# A nanobody against the acidic helix of a SiaC family protein

A glutamate on an acidic helix is the landmark of this site, contacted by all three complementarity-determining regions (CDRs) of the starting nanobody. The target is a SiaC family regulatory phosphoprotein domain-containing protein from Flammeovirgaceae, and the sequence may represent one domain of it. Nothing here is measured in a laboratory: structures and outcomes alike are computed.

Target sequence: MEKLFIKKKEFVPEVNFDPTKGLLEISGQSYHEYTAEFFEPLFVWVSKYLETSGLNVTLNYKMTYFNTASSKSFFKIIEMLQEYQEKGKGDAVVNWYYKKDDEDMLETGEDFISDSGWKNINLIAY

Starting nanobody: QVQLQESGGGLVQAGSSLRLACAATGSIYNLRIMGWYRQAPGKQRGMVAIIRKGGRTKYADSVKGRFTISRDNAKNTVYLQMNSLKPEDTATYYCHALDRRTIGGEVIVYLYWGQGTQVTVSS

Here is the predicted structure of the unmutated complex.
Amino acid sequence: MEKLFIKKKEFVPEVNFDPTKGLLEISGQSYHEYTAEFFEPLFVWVSKYLETSGLNVTLNYKMTYFNTASSKSFFKIIEMLQEYQEKGKGDAVVNWYYKKDDEDMLETGEDFISDSGWKNINLIAY
Amino acid sequence: QVQLQESGGGLVQAGSSLRLACAATGSIYNLRIMGWYRQAPGKQRGMVAIIRKGGRTKYADSVKGRFTISRDNAKNTVYLQMNSLKPEDTATYYCHALDRRTIGGEVIVYLYWGQGTQVTVSS
Repeated sequence: MEKLFIKKKEFVPEVNFDPTKGLLEISGQSYHEYTAEFFEPLFVWVSKYLETSGLNVTLNYKMTYFNTASSKSFFKIIEMLQEYQEKGKGDAVVNWYYKKDDEDMLETGEDFISDSGWKNINLIAY
Repeated sequence: QVQLQESGGGLVQAGSSLRLACAATGSIYNLRIMGWYRQAPGKQRGMVAIIRKGGRTKYADSVKGRFTISRDNAKNTVYLQMNSLKPEDTATYYCHALDRRTIGGEVIVYLYWGQGTQVTVSS
């Protein structure tokens, strides 16, 4: 499995998926018209990785701005990790980072926890 | 520390209505989210509807337009009005709550589940 790296651009997040460490990171801003085209390769990569991995997987989101289409895509990847752990393939955890004064970002993390019912989503202030 | 008690389930004919209620009691800090999940035999537990303290709601696609969630913050109680019930709505319905506490500037989230109430919808 090769590393997946996407360089940050205006309104396009940085993506850094390291298959040898089981560390998946998405950060920055995601507010663009081509959200489905951007995330589809990420879904494919994660699906393939989780089929073959026995590793513990950590997904870090450190987002500062995003649209509704992006948030649906973030949650889809969270659901893939939840399924991975619930089927006993390996442990998984999601870290949702938020700035201490960003109530909207904190609430988004709370929504993901409630939507999934999954205990392995952590809210991390910075 | 928080207990959730559901009520209002039962056996009804298709097309009927039911209203579920769930009261939260105990050591409550800040009930940010209350909601309902359901589980039918052989299926995974799934979200039906959630409501934030400020009133913003979210629904599963399968219940949109038929179910209405509401809450009474003074009573720490959430309601689910279920109209136009279908046999597919048959499930155990579980109350869910997210309580947020701040300790020393750190945010801690507590998740709670009720014991469940049966809803059975016959043809």

Numbering is sequential along each chain and follows no antibody scheme. The landmark, Glu110, shares its face of the target with the acidic Glu103, Glu107, Asp111 and Asp115, the hydrophobic Leu106 and Ile113, and Ser114. The binder meets the acids with Arg32, Arg52, Arg56, Lys58 and Arg100. Every change is made in the binder, and each mutant is compared with the working design, the best obtained up to that point.

## The base of CDR3 and its outward positions

In the p.His96Arg mutant, the predicted interaction with the target is weakened. His96, at the base of CDR3, forms a hydrogen bond with target Ser114, whereas the arginine version cannot be placed on the target with confidence. Extra positive charge might seem suited to an acidic surface, but the partner here is a neutral hydroxyl, and arginine is probably too long to engage it in the same way. The starting design is retained.

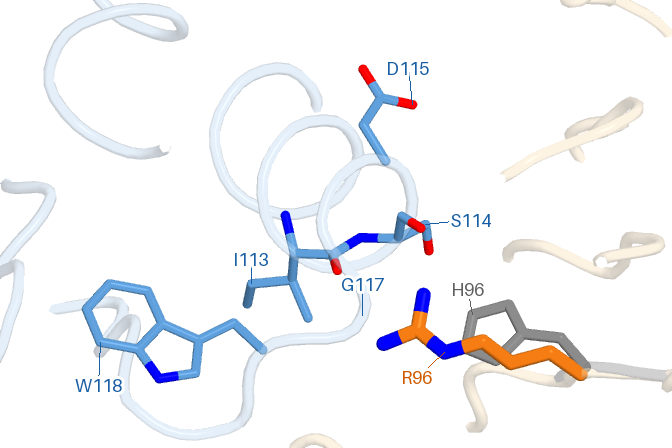
The p.His96Arg change, overlaid on the earlier pose near target Ser114 and Asp115, with the old side chain in gray, the new one in orange and target residues in blue. These views use one predicted model apiece and draw its polar contacts as dashes; the text follows the consensus of the predictions, so the two can differ.

With p.His96Gln + p.Leu98Met, predicted binding falls below that of the working design. The pair alters both the hydrogen bond to target Ser114 and the packing of CDR3 Leu98 against target Glu110, and no reliable pose emerges. Glutamine can still form hydrogen bonds and methionine is still hydrophobic, but their greater flexibility may make for a poorer fit. Their effects cannot be separated, and neither is kept.

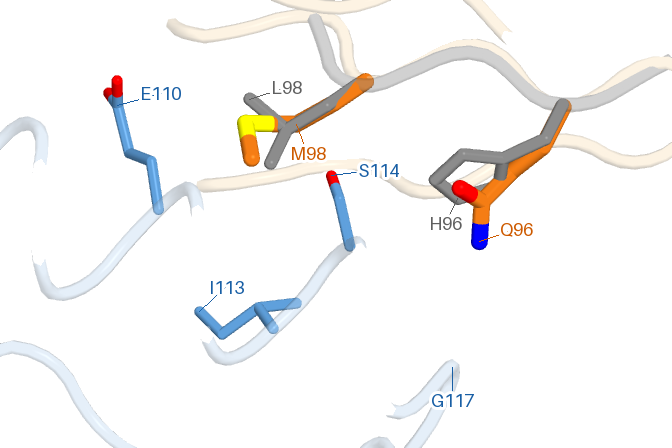
The p.His96Gln + p.Leu98Met changes, overlaid on the earlier pose beside target Glu110, Ile113 and Ser114.

Against the working design, the p.Arg101Leu + p.Tyr110Phe mutant wins on predicted affinity. Neither CDR3 position makes a persistent target contact before or after, so the differences lie elsewhere. Binder Arg52 gains a hydrogen bond to the backbone of target Glu107, Leu98 extends its packing to target Ile113, and Arg32 loses its salt bridge to target Glu110. The less polar side chains may settle the loop differently, although neither can be credited alone. Both enter the working design.

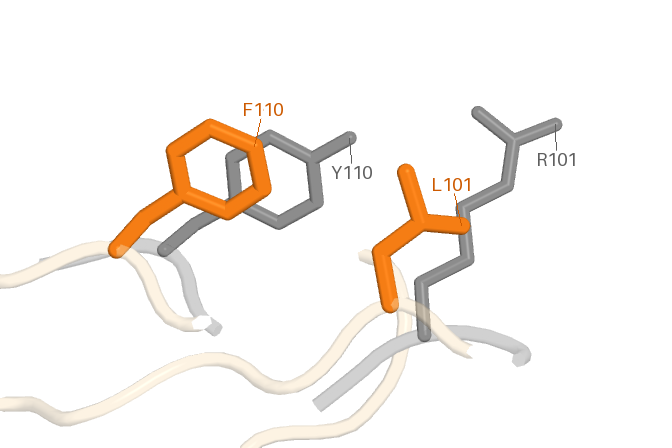
The p.Arg101Leu + p.Tyr110Phe changes, with no target residue close enough to be drawn.

## CDR3 against Leu106 and Ile113

In the p.Arg100Lys + p.Leu111Phe mutant, the modelled interaction is greatly weakened. Binder Arg100 forms salt bridges with target Glu103 and Glu110 while lying against Leu106, and binder Leu111 rests on target Ile113 and Gly117. The mutant has no dependable pose. Lysine keeps the charge but lacks the broad guanidinium group that can span neighbouring carboxylates, and phenylalanine may be too bulky for the leucine's place. Either could be responsible, and both are discarded.

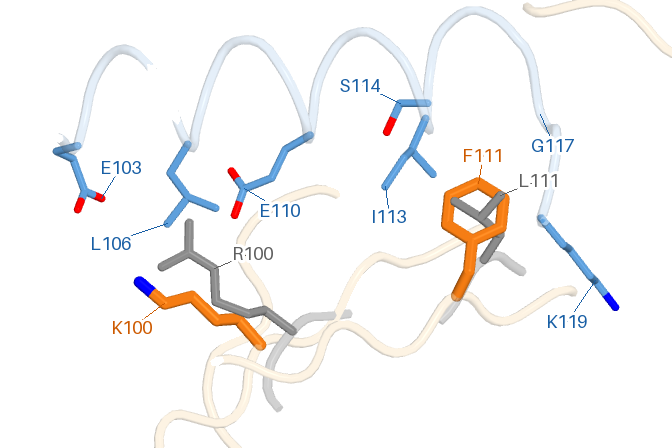
The p.Arg100Lys + p.Leu111Phe changes, with target Glu103, Leu106, Glu110, Ile113 and Gly117.

With p.Leu98Ile + p.Leu111Phe, computed binding drops sharply relative to the working design. Both leucines pack against target Ile113, and their replacement leaves the binding mode unresolved. Hydrophobicity is preserved, which points to shape: isoleucine branches closer to the backbone, and phenylalanine adds a rigid ring. Phe111 is shared with the preceding mutant and is therefore suspect, but it is not tested alone. The leucines stay.

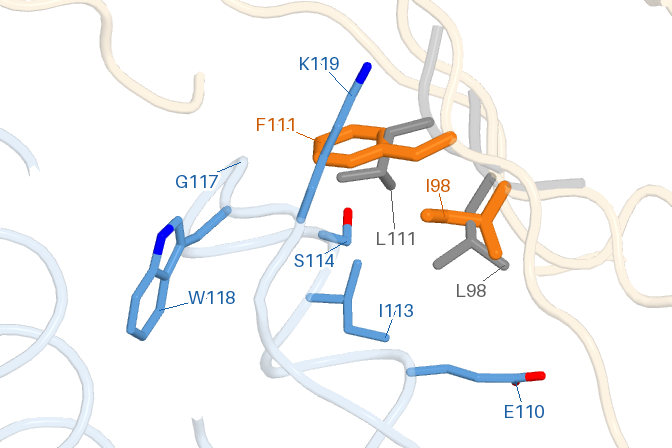
The p.Leu98Ile + p.Leu111Phe changes, with target Glu110, Ile113, Ser114 and Gly117.

Against the working design, the p.Leu98Tyr mutant loses heavily on predicted affinity. Leu98 lies across target Glu110 and Ile113, where it can cover both the aliphatic stem of the glutamate and the hydrocarbon side chain beside it. Tyrosine yields no trustworthy placement, plausibly because its ring needs more room than this position offers. The change is rejected.

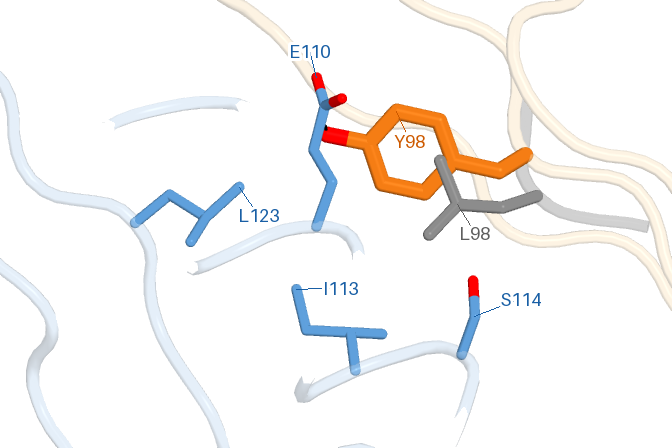
The p.Leu98Tyr change, with target Glu110, Ile113, Ser114 and Leu123.

In the p.Leu98Val mutant, the predicted interaction is also much weaker. The same contacts with target Glu110 and Ile113 are at stake, and the pose is again uncertain. Valine is shorter and branches at the beta carbon, so it may fail to reach across both residues. Since a larger and a smaller side chain each fare badly alone, the position appears to select for the shape of leucine, which is retained.

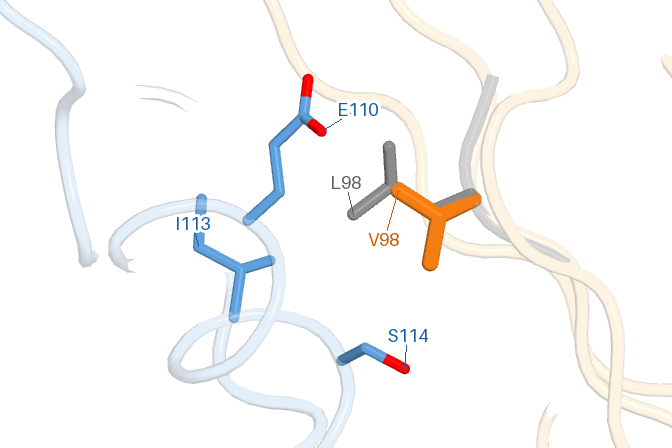
The p.Leu98Val change, overlaid on the earlier pose beside target Glu110, Ile113 and Ser114.

With p.Val109Ala, predicted binding rises above that of the working design. Val109 in CDR3 packs against target Ile113, while alanine only grazes Ile113 and Leu123. Elsewhere, framework Tyr37 gains a hydrogen bond to the backbone of target Asp115. A smaller side chain might let the binder settle slightly differently, but the local contacts do not themselves explain the gain. Ala109 is carried forward.

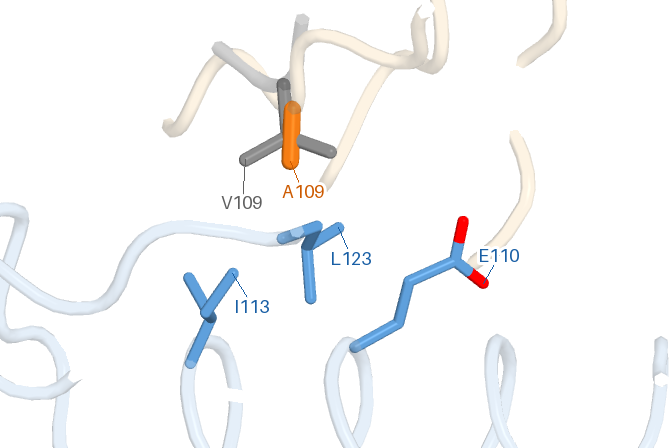
The p.Val109Ala change, with target Glu110, Ile113 and Leu123.

## CDR1 and the flanks of the site

Against the working design, the p.Ile33Val + p.Leu98His mutant loses by a wide margin on predicted affinity. Ile33 in CDR1 packs on target Glu110 and Ser114, adjoining the surface covered by Leu98, and the mutant cannot be confidently positioned. Valine removes a carbon from one contact, while histidine puts a polar ring into the other. The known sensitivity of position 98 could account for the result, so little follows about Val33. Neither change is kept.

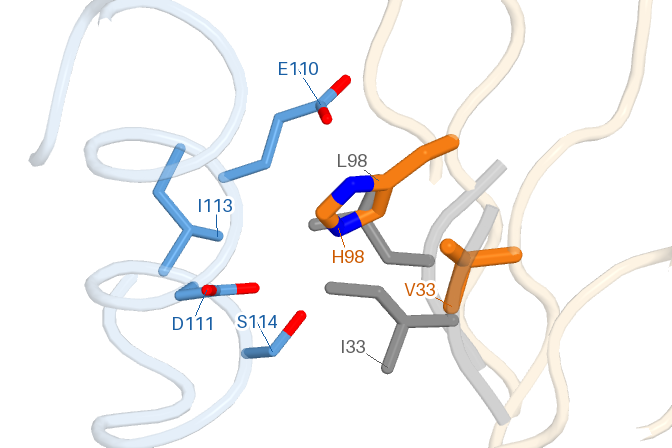
The p.Ile33Val + p.Leu98His changes, with target Glu110, Asp111, Ile113 and Ser114.

In the p.Ile33Leu + p.Val107Asn mutant, the computed interaction is greatly weakened. Leu33 merely brushes target Asp111 and Ser114, where isoleucine packs against Glu110 and Ser114. In CDR3, Asn107 exchanges the valine's packing on target Leu106 for a hydrogen bond to target Tyr98.

The surrounding contacts shift too. Binder Arg32 leaves target Glu107 for Glu110, Tyr37 moves its hydrogen bond from the backbone of target Asp115 to the side chain, and Arg56 loses its salt bridge to target Asp111. The new polar contacts apparently fail to make up for those lost and for the poorer packing. The cost cannot be assigned to either change, and both are dropped.

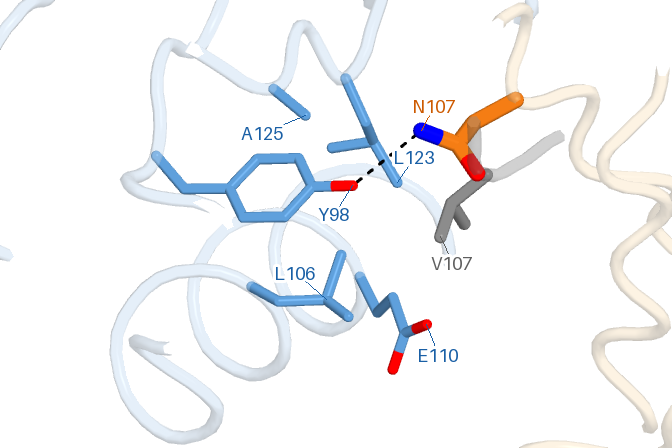
The p.Val107Asn change, with target Tyr98, Leu106, Leu123 and Ala125.

With p.Gly105Leu + p.Leu111Glu, predicted binding falls far below that of the working design. Gly105 in CDR3 makes only glancing contact with the target strand residues Tyr98 and Ala125, while Leu111 covers Ile113 and Gly117. No convincing pose is found. Leucine may crowd or restrict the loop where glycine leaves it free, and glutamate brings charge onto a nonpolar patch. The working design is unchanged.

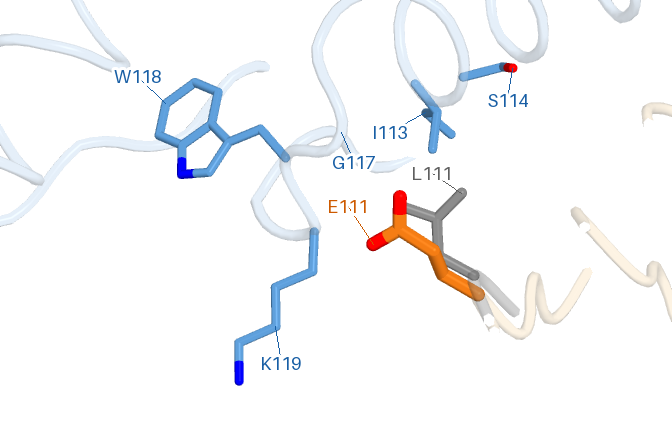
The p.Leu111Glu change, overlaid on the earlier pose near target Ile113, Gly117 and Trp118.

Against the working design, the p.Leu31Ile + p.Arg32Met mutant wins on predicted affinity. Position 31 in CDR1 has no persistent target contact in either form. Arg32 forms salt bridges with target Glu103 and Glu107, whereas methionine only skims Glu103 and Glu110, and the Tyr37 bond to the backbone of target Asp115 also disappears. These losses do not explain an improvement. One possibility is that Arg32 is redundant, since binder Arg100 and Arg52 already serve the same glutamates. Both changes are adopted, with their separate contributions unknown.

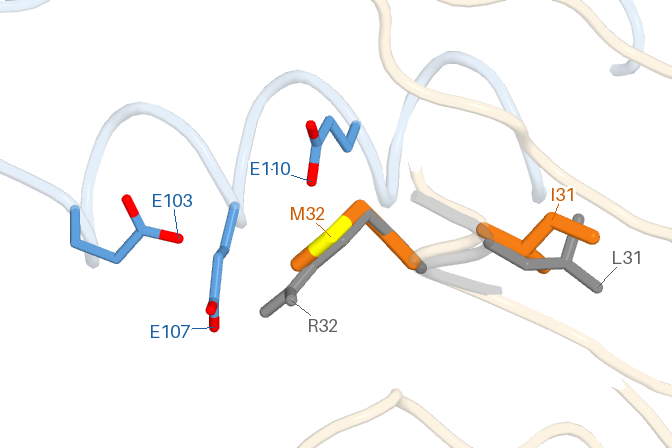
The p.Leu31Ile + p.Arg32Met changes, with target Glu103, Glu107 and Glu110.

In the p.Asn30Asp + p.Ala109Val mutant, the predicted interaction is essentially preserved. Position 30 in CDR1 stays out of steady contact, while the restored valine packs on target Glu110, Ile113 and Leu123, more extensively than alanine does. The added packing brings no evident benefit, and the earlier advantage of alanine may depend on the surrounding sequence. The working design keeps Asn30 and Ala109.

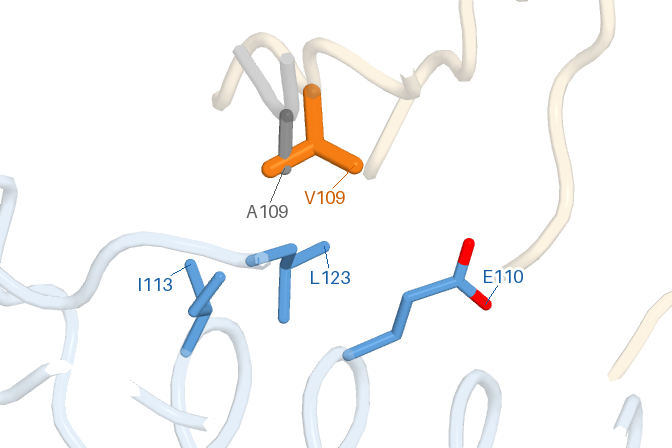
The p.Ala109Val change, with target Glu110, Ile113 and Leu123.

With p.Leu111Glu alone, modelled binding drops steeply relative to the working design. The glutamate still lies against target Ile113 but loses the leucine's contact with Gly117. A carboxylate is probably costly to shield from water here, especially near an already acidic surface. This change could therefore suffice to explain the earlier loss with p.Gly105Leu, leaving the tolerance of position 105 open. Leu111 is retained.

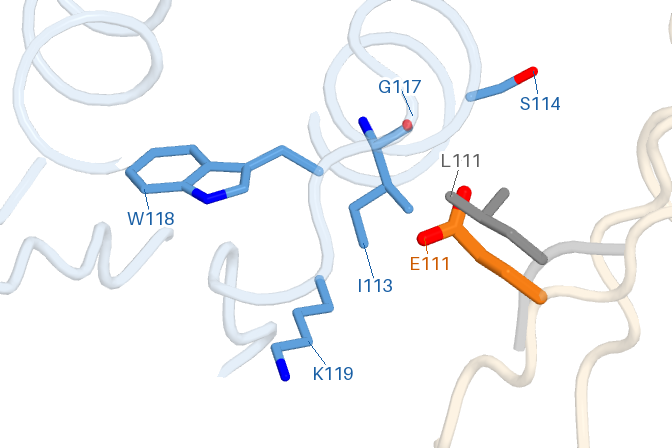
The p.Leu111Glu change, with target Ile113, Ser114, Gly117 and Trp118.

Against the working design, the p.Asn30Asp mutant roughly ties on predicted affinity. Neither side chain engages the target steadily, which probably explains why a negative charge is tolerated here and not at position 111. The result also suggests that Asp30 conceals no substantial effect of valine in the earlier pairing. Asn30 stays.

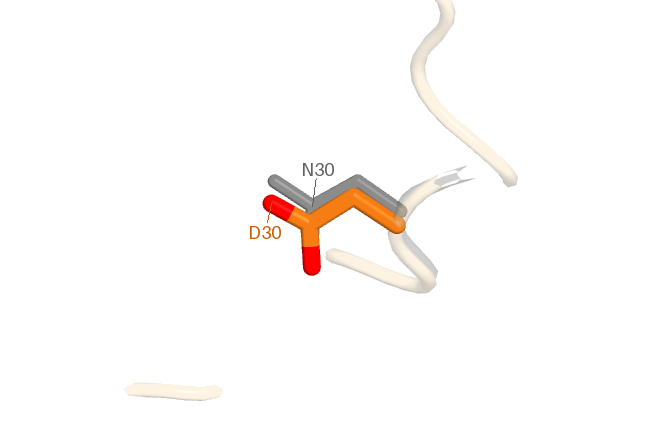
The p.Asn30Asp change, with no target residue close enough to be drawn.

## What the site asks of a binder

The best design carries p.Leu31Ile + p.Arg32Met + p.Arg101Leu + p.Val109Ala + p.Tyr110Phe. It has a confidently modelled interface and is predicted to bind far better than the starting nanobody.

Final nanobody: QVQLQESGGGLVQAGSSLRLACAATGSIYNIMIMGWYRQAPGKQRGMVAIIRKGGRTKYADSVKGRFTISRDNAKNTVYLQMNSLKPEDTATYYCHALDRLTIGGEVIAFLYWGQGTQVTVSS

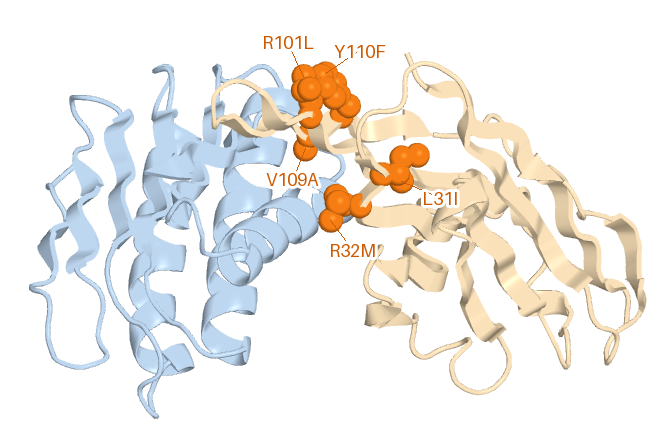
The final complex, with the target in pale blue, the binder in pale orange and side chains that differ from the start as orange spheres.

The predictions favor a closely fitted aliphatic centre. The firmest evidence is for binder Leu98 across target Glu110 and Ile113, and Leu111 over Ile113 and Gly117. Ile33 against target Glu110 and Ser114, and Val107 against Leu106, also appear worth keeping, although they are varied only in pairs. Target Ser114 is served by hydrogen bonds from binder His96 and, through its backbone, Tyr37.

Around this centre, the modelled interface pairs basic side chains with the target's acids: Arg100 with Glu103 and Glu110, Arg52 with Glu107, Glu110 and Asp111, Arg56 with Asp111, and Lys58 with Asp115. The last three binder residues are never varied, so their importance is inferred from contacts alone.

The predictions disfavor resizing Leu98, putting an acid at position 111 or replacing His96 with arginine, and they cast doubt on phenylalanine at 111. Additional salt bridges or packing do not guarantee a gain. The favored changes instead lie at the margins, where less polar or smaller side chains leave the central contacts intact.